A phenylalanine on a helix, with a methionine one turn away and charged side chains farther along, marks this site on an RNA-binding protein from Mesorhizobium. The binder is an antibody Fv, examined as a ranked series of variants. All structures and outcomes here are computer predictions of binding, and none has been measured.

Target sequence: MSLSRCRGVYWPADLNMLQRVFERLCTERRLAKKDRDQRDRLAMEVFQVFDDGTKDEAELLRAISKRRQA

Starting Fv: VH: QITLKESGPTLVKPTQTLTLTCTVSGFSLTDYGVNWIRQPPGKALEWLGVINEYDYKLYNAAFMSRLTITKDNSKNQVVLTMNNMDPVDTATYYCARFSYTDDGEMTPYWGQGTLVTVSS VL: DIQMTQSPSSLSASVGDRVTITCKASQDYGILVAWYQQKPGKAPKLLIYDDSPRATGVPDRFSGSGYGTDFTFTISSLQPEDIATYFCQQDTGFSVTFGQGTKLEIK

In silico complex, binder last:
């Protein structure tokens, strides 16, 4: 897997938006604060979908909510 | 034993690039992420960023324009690169693993730290 | 981005005193807070994680709690070896933030 292009250079506004998406999805999936492995995997998924080109908050929520059912 | 150790230059001139290496032992970089943190003398700790076990990188927004974190899993090394160093970047630099046991106890491991002085 | 505002910045107390230090998060993202002790020239040592549990080997005079955006760390009976700087840490998965620290001295 080539993750070398995932440099993690994000604008502050994008990080704030990604944080909101992440917290919303944690609530929807009923992930408690201490479900660390599941929360970490979800955070990675949020970054991956953003890095793949989905930059809008509502589209991120829809895309990642749909992936839960796969 | 789980250990982390920072290595690299202790003196850097303004505008130069700092490169620090964190060498880890007792765990695999494919299982745990490694954070970089710094502490200016007499001041608060500042988180710089993390590279996780999946190679995702997160950087503190204040540093993201000049910061790169990379790793080599086979060499047990995590590398911090910080461009355009300035005297205000003088600090002790730490690498650390922030982890939990299966029972949910937090078990952070910190390196000893290395002081980097930025001066003419 | 979550900022952790810690108070007080310094504190002087006598052996046996009850000491209280607070951190306040700038936003309520449902975070859990850790508390560290740091002595000069040393890396931080974990005392409290997830707001209240003590790390292994930490004396029971150290305690913590969290409510909303307010997080409290207490030493119930200050001992001479407790001279150090104390600070909080949060980790949202998107950033890690530390409080500014509280330098604790013994009168």
């Amino acid at each position: 897997m080539s993750l070398s292009r995932c440099r993690g250079v994000y604008w502050p506004a994008d990080l704030n938006m990604l944080q909101r998406v992440f917290e919303r999805l944690c609530t929807e999936r009923r992930l408690a604060k201490k479900d660390r492995d599941q929360r970490d995997r979800l955070a990675m998924e949020v970054f991956q979908v953003f890095d793949d080109g989905t930059k809008d908050e509502a589209e991120l929520l829809r895309a990642i909510s749909k992936r839960r059912q796969a | 034993q789980i250990t982390l150790k920072e290595s690299g230059p202790t003196l850097v001139k303004p505008t130069q690039t700092l490169t620090l290496t964190c060498t880890v032992s007792g765990f695999s970089l494919t299982d745990y992420g490694v954070n970089w943190i710094r502490q200016p003398p007499g001041k608060a700790l500042e988180w710089l960023g993390v590279i996780n076990e999946y190679d995702y990188k997160l950087y503190n927004a204040a540093f993201m324009s000049r910061l790169t974190i990379t790793k080599d899993n086979s060499k047990n090394q995590v590398v911090l690169t910080m461009n355009n160093m300035d005297p205000v970047d003088t600090a002790t630099y730490y690498c650390a693993r922030f982890s939990y046991t299966d029972d949910g106890e937090m078990t952070p491991y910190w390196g000893q730290g290395t002081l980097v002085t930025v001066s003419s | 981005d979550i900022q952790m505002t810690q108070s007080p910045s310094s504190l002087s107390a006598s052996v046996g005193d009850r000491v209280t230090i607070t951190c306040k998060a700038s936003q309520d993202y449902g975070i859990l807070v850790a508390w560290y002790q740091q002595k000069p020239g040393k890396a931080p040592k974990l005392l409290i994680y997830d707001d209240s549990p003590r790390a292994t080997g930490v004396p029971d005079r150290f305690s913590g709690s969290g409510y909303g955006t307010d997080f409290t760390f207490t030493i119930s009976s200050l001992q001479p070896e407790d001279i150090a700087t104390y600070f909080c840490q949060q980790d949202t998965g998107f950033s890690v933030t530390f409080g500014q620290g509280t330098k604790l001295e013994i009168k």

Numbering is sequential along each chain and follows no antibody scheme. Binder residues are marked VH or VL, and unmarked residues belong to the target. Each step makes one mutation in the template, the best design so far, and is judged against it.

Leucine in place of VH Tyr56, in CDR-H2, is predicted to be strongly beneficial. The tyrosine rests against target Phe47 alone, whereas the leucine, in a shifted pose, touches Tyr10, Met44 and Phe47. A compact aliphatic group seems to fit better among these three, enough to outweigh the loss of VH Met64's contact with Tyr10 and VH Tyr100's hydrogen bond to Arg36. This variant becomes the template.

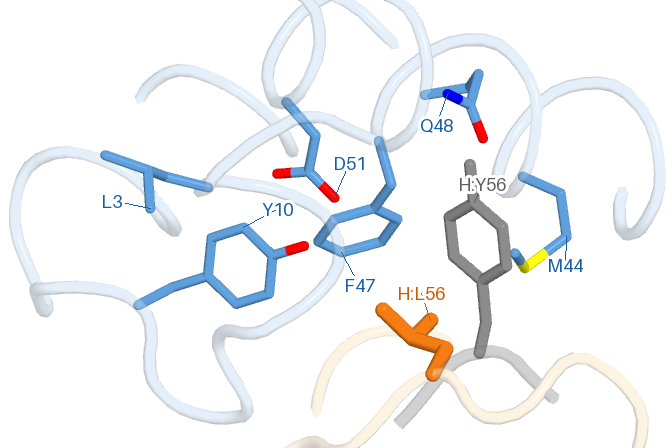
Leucine (orange) in place of VH Tyr56 (gray), with target residues in blue, including Tyr10, Met44 and Phe47. Here and below, any dashes link polar atoms that lie close in one sampled model; some don't hold up in repeat predictions, and the text doesn't count them.

With leucine in place of VH Tyr100, in CDR-H3, the Fv is expected to be a far weaker binder. The tyrosine lies against target Arg36, while the variant has no dependable pose. A flat aromatic ring can support a guanidinium group in a way that leucine cannot, which may account for the loss.

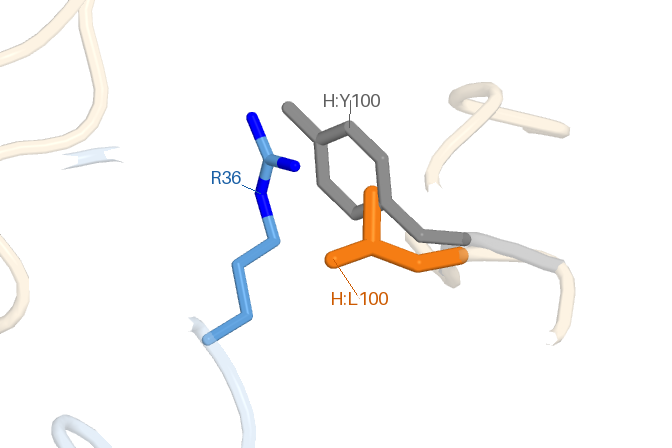
Leucine in place of VH Tyr100, overlaid on the template's pose beside target Arg36.

Tyrosine in place of VL Phe94, in CDR-L3, underperforms badly in silico. The phenylalanine nestles among target Leu18, Gln19, Phe22 and Phe47, and with one hydroxyl added the binding mode becomes uncertain. Such largely nonpolar surroundings probably offer that hydroxyl little in return for the water it must shed.

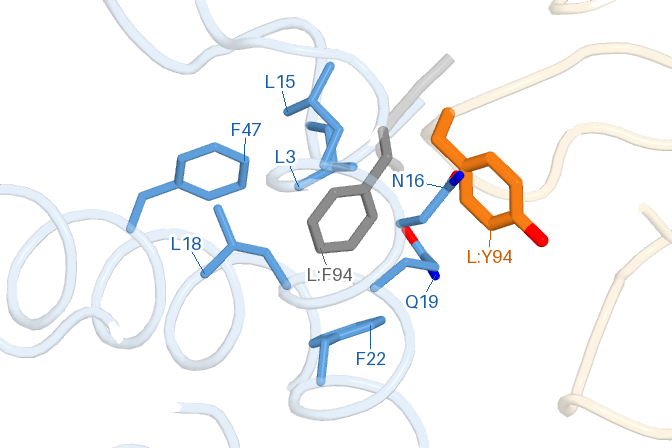
Tyrosine in place of VL Phe94, among target residues including Leu18, Gln19, Phe22 and Phe47.

For leucine in place of VL Tyr29, in CDR-L1, the predicted effect is strongly negative. The tyrosine spans target Gln19 and Glu23, one helical turn apart, but the leucine variant cannot be placed reliably. A shorter, wholly nonpolar side chain is plausibly a poor match for this polar pair.

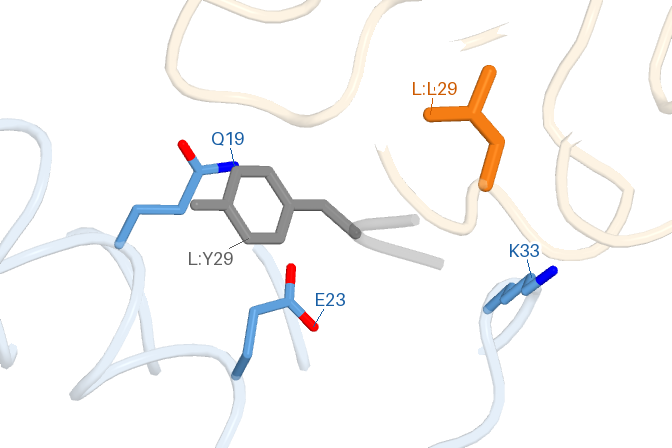
Leucine in place of VL Tyr29, overlaid on the template's pose with target Gln19, Glu23 and Lys33.

Asparagine in place of VL Phe94 is expected to reduce affinity sharply. No trustworthy arrangement replaces the ring's packing against Leu18, Gln19, Phe22 and Phe47. A small amide both removes hydrophobic surface and introduces polarity, and either could be costly in this pocket.

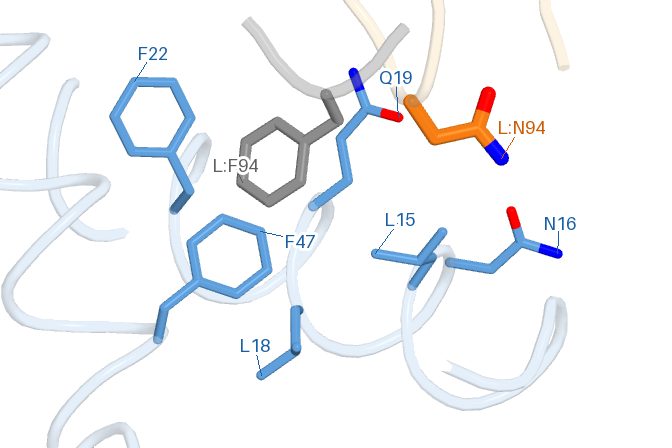
Asparagine in place of VL Phe94, superimposed on the template's pose near target Leu18, Gln19, Phe22 and Phe47.

Tryptophan in place of VL Phe94 is predicted to be deleterious, though less so than tyrosine or asparagine. The indole keeps the phenylalanine's partners and adds Ala43, but VL Thr92 loses its hydrogen bond to Gln19. The pocket appears to admit a larger ring at the price of disturbing the neighboring loop.

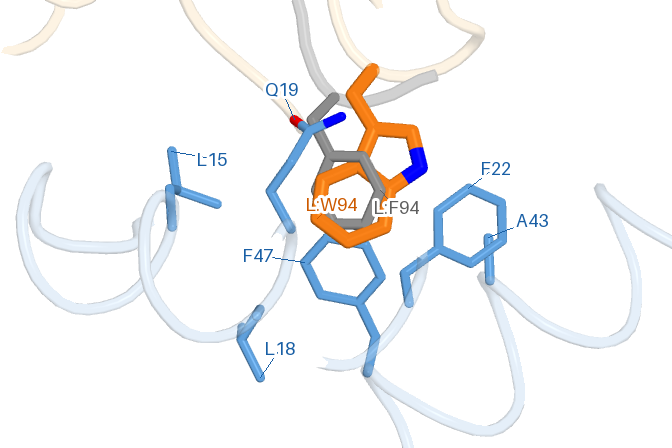
Tryptophan in place of VL Phe94, with target Leu15, Leu18, Gln19, Phe22, Ala43 and Phe47.

Methionine in place of VL Tyr29 underperforms by a wide margin in silico. Where the ring covers Gln19 and Glu23, the thioether yields no credible pose. Greater reach and flexibility than leucine are apparently no substitute for the phenol.

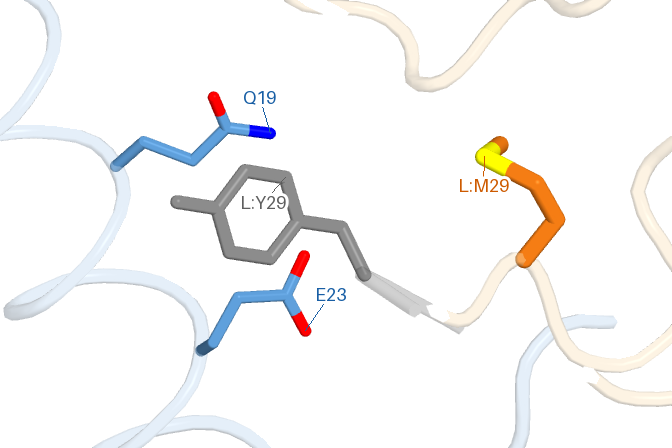
Methionine in place of VL Tyr29, laid over the template's pose beside target Gln19 and Glu23.

Glutamine in place of VL Leu32, also in CDR-L1, has a large negative predicted effect. The leucine leans on target Lys33, and without it the Fv's position is unresolved. Lysine carries its charge on a long hydrocarbon stem, which leucine may complement better than a polar amide does.

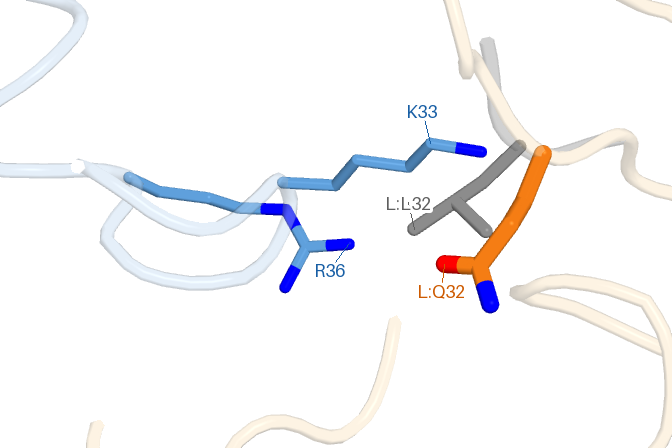
Glutamine in place of VL Leu32, overlaid on the template's pose with target Lys33 and Arg36.

With tyrosine in place of VL Ile31, the adjacent residue, the Fv is expected to be a weaker binder. The isoleucine makes a backbone hydrogen bond to Lys33, whereas the tyrosine hydrogen-bonds to Glu23 and touches both Glu23 and Lys33. VL Tyr29 gains a backbone hydrogen bond to Lys33, and VH Tyr100 recovers its bond to Arg36. However, VL Tyr29 parts from Gln19, VH Lys57 from Gly8, and VH Leu58 from Tyr10. The new hydrogen bonds seemingly fail to repay packing lost across both chains.

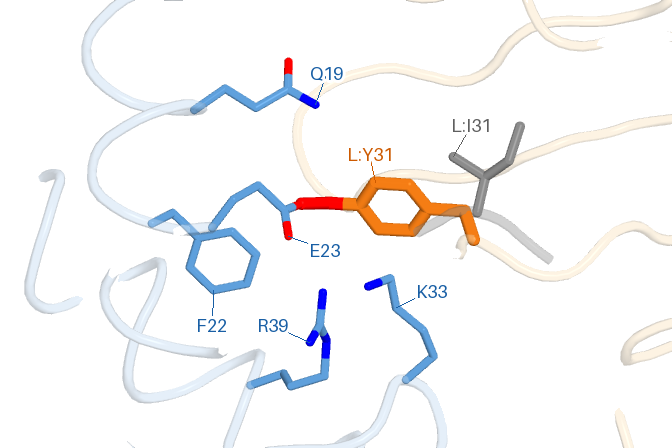
Tyrosine in place of VL Ile31, near target residues including Gln19, Glu23 and Lys33.

Phenylalanine in place of VL Tyr29 is predicted to be severely deleterious. The ring that meets Gln19 and Glu23 is retained, yet no reliable complex emerges. This step isolates the hydroxyl as important, although the template shows only packing here, so the contacts do not explain why.

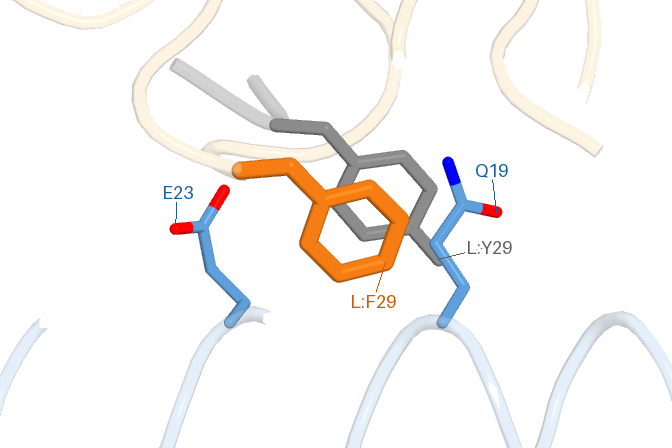
Phenylalanine in place of VL Tyr29, beside target Gln19 and Glu23.

Tryptophan in place of VH Leu56 is expected to reduce affinity. It keeps the leucine's contacts with Met44 and Phe47 but gives up Tyr10. Elsewhere, VL Thr92 loses its hydrogen bond to Gln19, while VH Met64 returns to Tyr10 and VH Tyr100 bonds again to Arg36. The partial resemblance to the starting tyrosine suggests that bulky rings prevent the fit available to leucine.

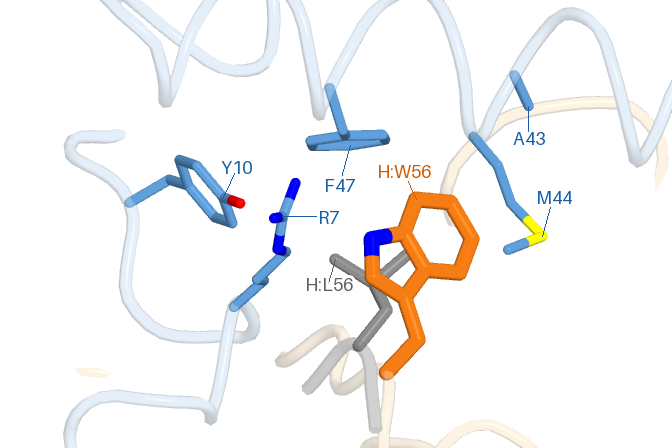
Tryptophan in place of VH Leu56, with target residues including Tyr10, Met44 and Phe47.

For histidine in place of VL Tyr29, the predicted effect is sharply negative. The tyrosine's seat on Gln19 and Glu23 gives way to an uncertain pose. Imidazole is both aromatic and polar, but it may be too short to put a polar atom where the hydroxyl lies.

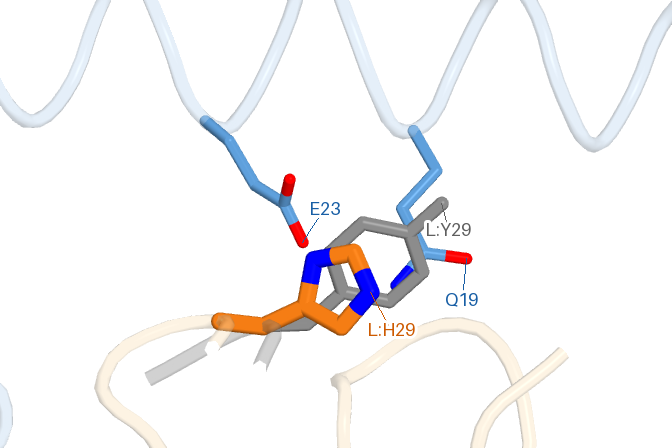
Histidine in place of VL Tyr29, next to target Gln19 and Glu23.

Methionine in place of VH Leu58, in CDR-H2, underperforms in silico. It retains Phe47 and trades Tyr10 for Leu15. VH Lys57 moves from Gly8 to Val9 and forms a backbone-to-backbone hydrogen bond with Tyr10, and VL Asp51 gains a salt bridge to Lys33. Meanwhile VH Leu56 loses both Met44 and Phe47, so the likely cost of this conservative mutation is a neighbor's hydrophobic packing.

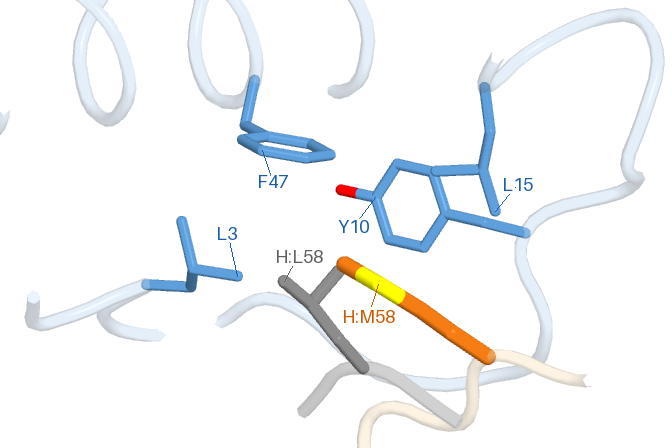
Methionine in place of VH Leu58, with target Leu3, Tyr10, Leu15 and Phe47.

Arginine in place of VH Gly33, in CDR-H1, is expected to enhance affinity. The glycine has no persistent contact with the target, whereas the arginine reaches Asp40 and forms a salt bridge. VL Thr92 also gains packing against Gln19. The benefit probably comes from pairing a carboxylate without sacrificing existing contacts, and the mutation joins VH Leu56 in the template.

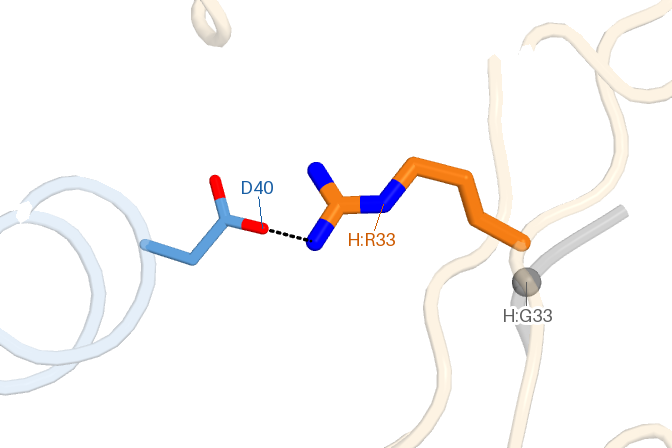
Arginine in place of VH Gly33, with target Asp40.

Phenylalanine in place of VL Gly93, in CDR-L3, outperforms this template in silico. The glycine makes no lasting contact, but the ring lies along target Asp40, Ala43, Met44 and Phe47. Covering this helical face appears to be worth the losses: VH Leu56 leaves Met44, VH Met64 leaves Val9, and VL Thr92 no longer hydrogen-bonds to Gln19. The mutation is carried forward.

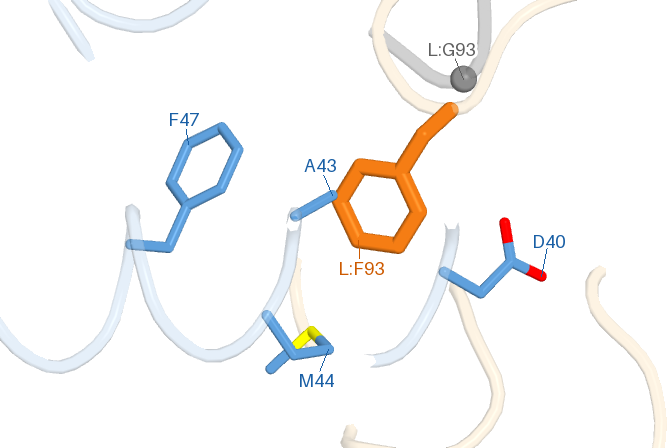
Phenylalanine in place of VL Gly93, with target Asp40, Ala43, Met44 and Phe47.

Valine in place of VL Phe94 is predicted to be deleterious. It touches only Leu15, abandoning Leu18, Gln19, Phe22 and Phe47. VL Phe93 picks up Leu18 and Gln19 while releasing Asp40 and Met44, as though moving into the vacancy. VL Thr92 regains its hydrogen bond to Gln19, and VH Tyr100 loses the one it makes to Arg36 in this template. A single ring seemingly cannot cover both patches, and the template stands.

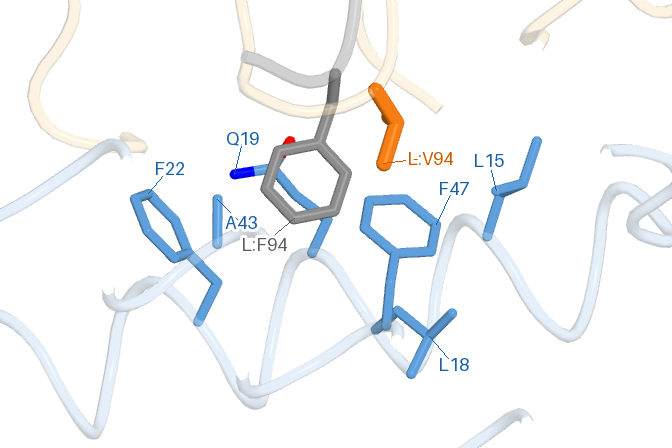
Valine in place of VL Phe94, among target residues including Leu15, Leu18, Phe22 and Phe47.

The best design overall carries VH Arg33, VH Leu56 and VL Phe93. Its interface is modelled with confidence, and it is expected to be a far stronger binder than the starting Fv.

Its sequence: VH: QITLKESGPTLVKPTQTLTLTCTVSGFSLTDYRVNWIRQPPGKALEWLGVINEYDLKLYNAAFMSRLTITKDNSKNQVVLTMNNMDPVDTATYYCARFSYTDDGEMTPYWGQGTLVTVSS VL: DIQMTQSPSSLSASVGDRVTITCKASQDYGILVAWYQQKPGKAPKLLIYDDSPRATGVPDRFSGSGYGTDFTFTISSLQPEDIATYFCQQDTFFSVTFGQGTKLEIK

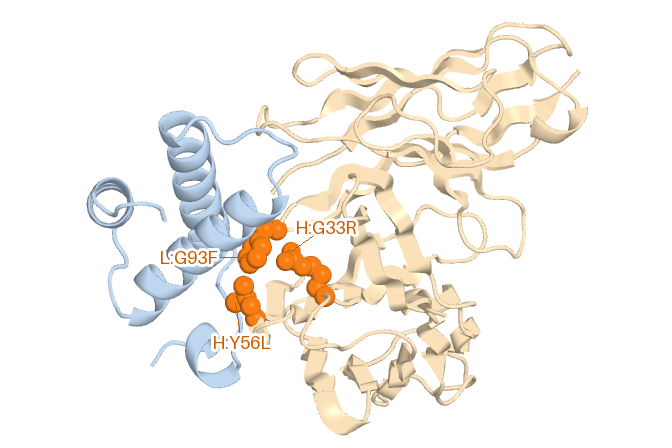
The whole final complex, with the target pale blue, the Fv pale orange and side chains that differ from the start as orange spheres.

Against this target, the predictions favor a hydrophobic cluster around Phe47: leucines at VH 56 and 58, which also meet Tyr10, and phenylalanines at VL 93 and 94, which cover the helical surfaces bearing Met44 and Phe22. Around that core they favor arginine at VH 33 for Asp40, tyrosine at VL 29 for Gln19 and Glu23, and leucine at VL 32 for Lys33 and Lys34. Target Arg36 is held by tyrosine at VH 100 and by a salt bridge from VL Asp50, a position not varied here.

The predictions disfavor bulky rings at VH 56, polar, smaller or larger side chains at VL 94, and even close relatives of tyrosine at VL 29. They also weigh against leucine at VH 100, glutamine at VL 32, and mutations that gain polar contacts while loosening established packing, as tyrosine at VL 31 and methionine at VH 58 do.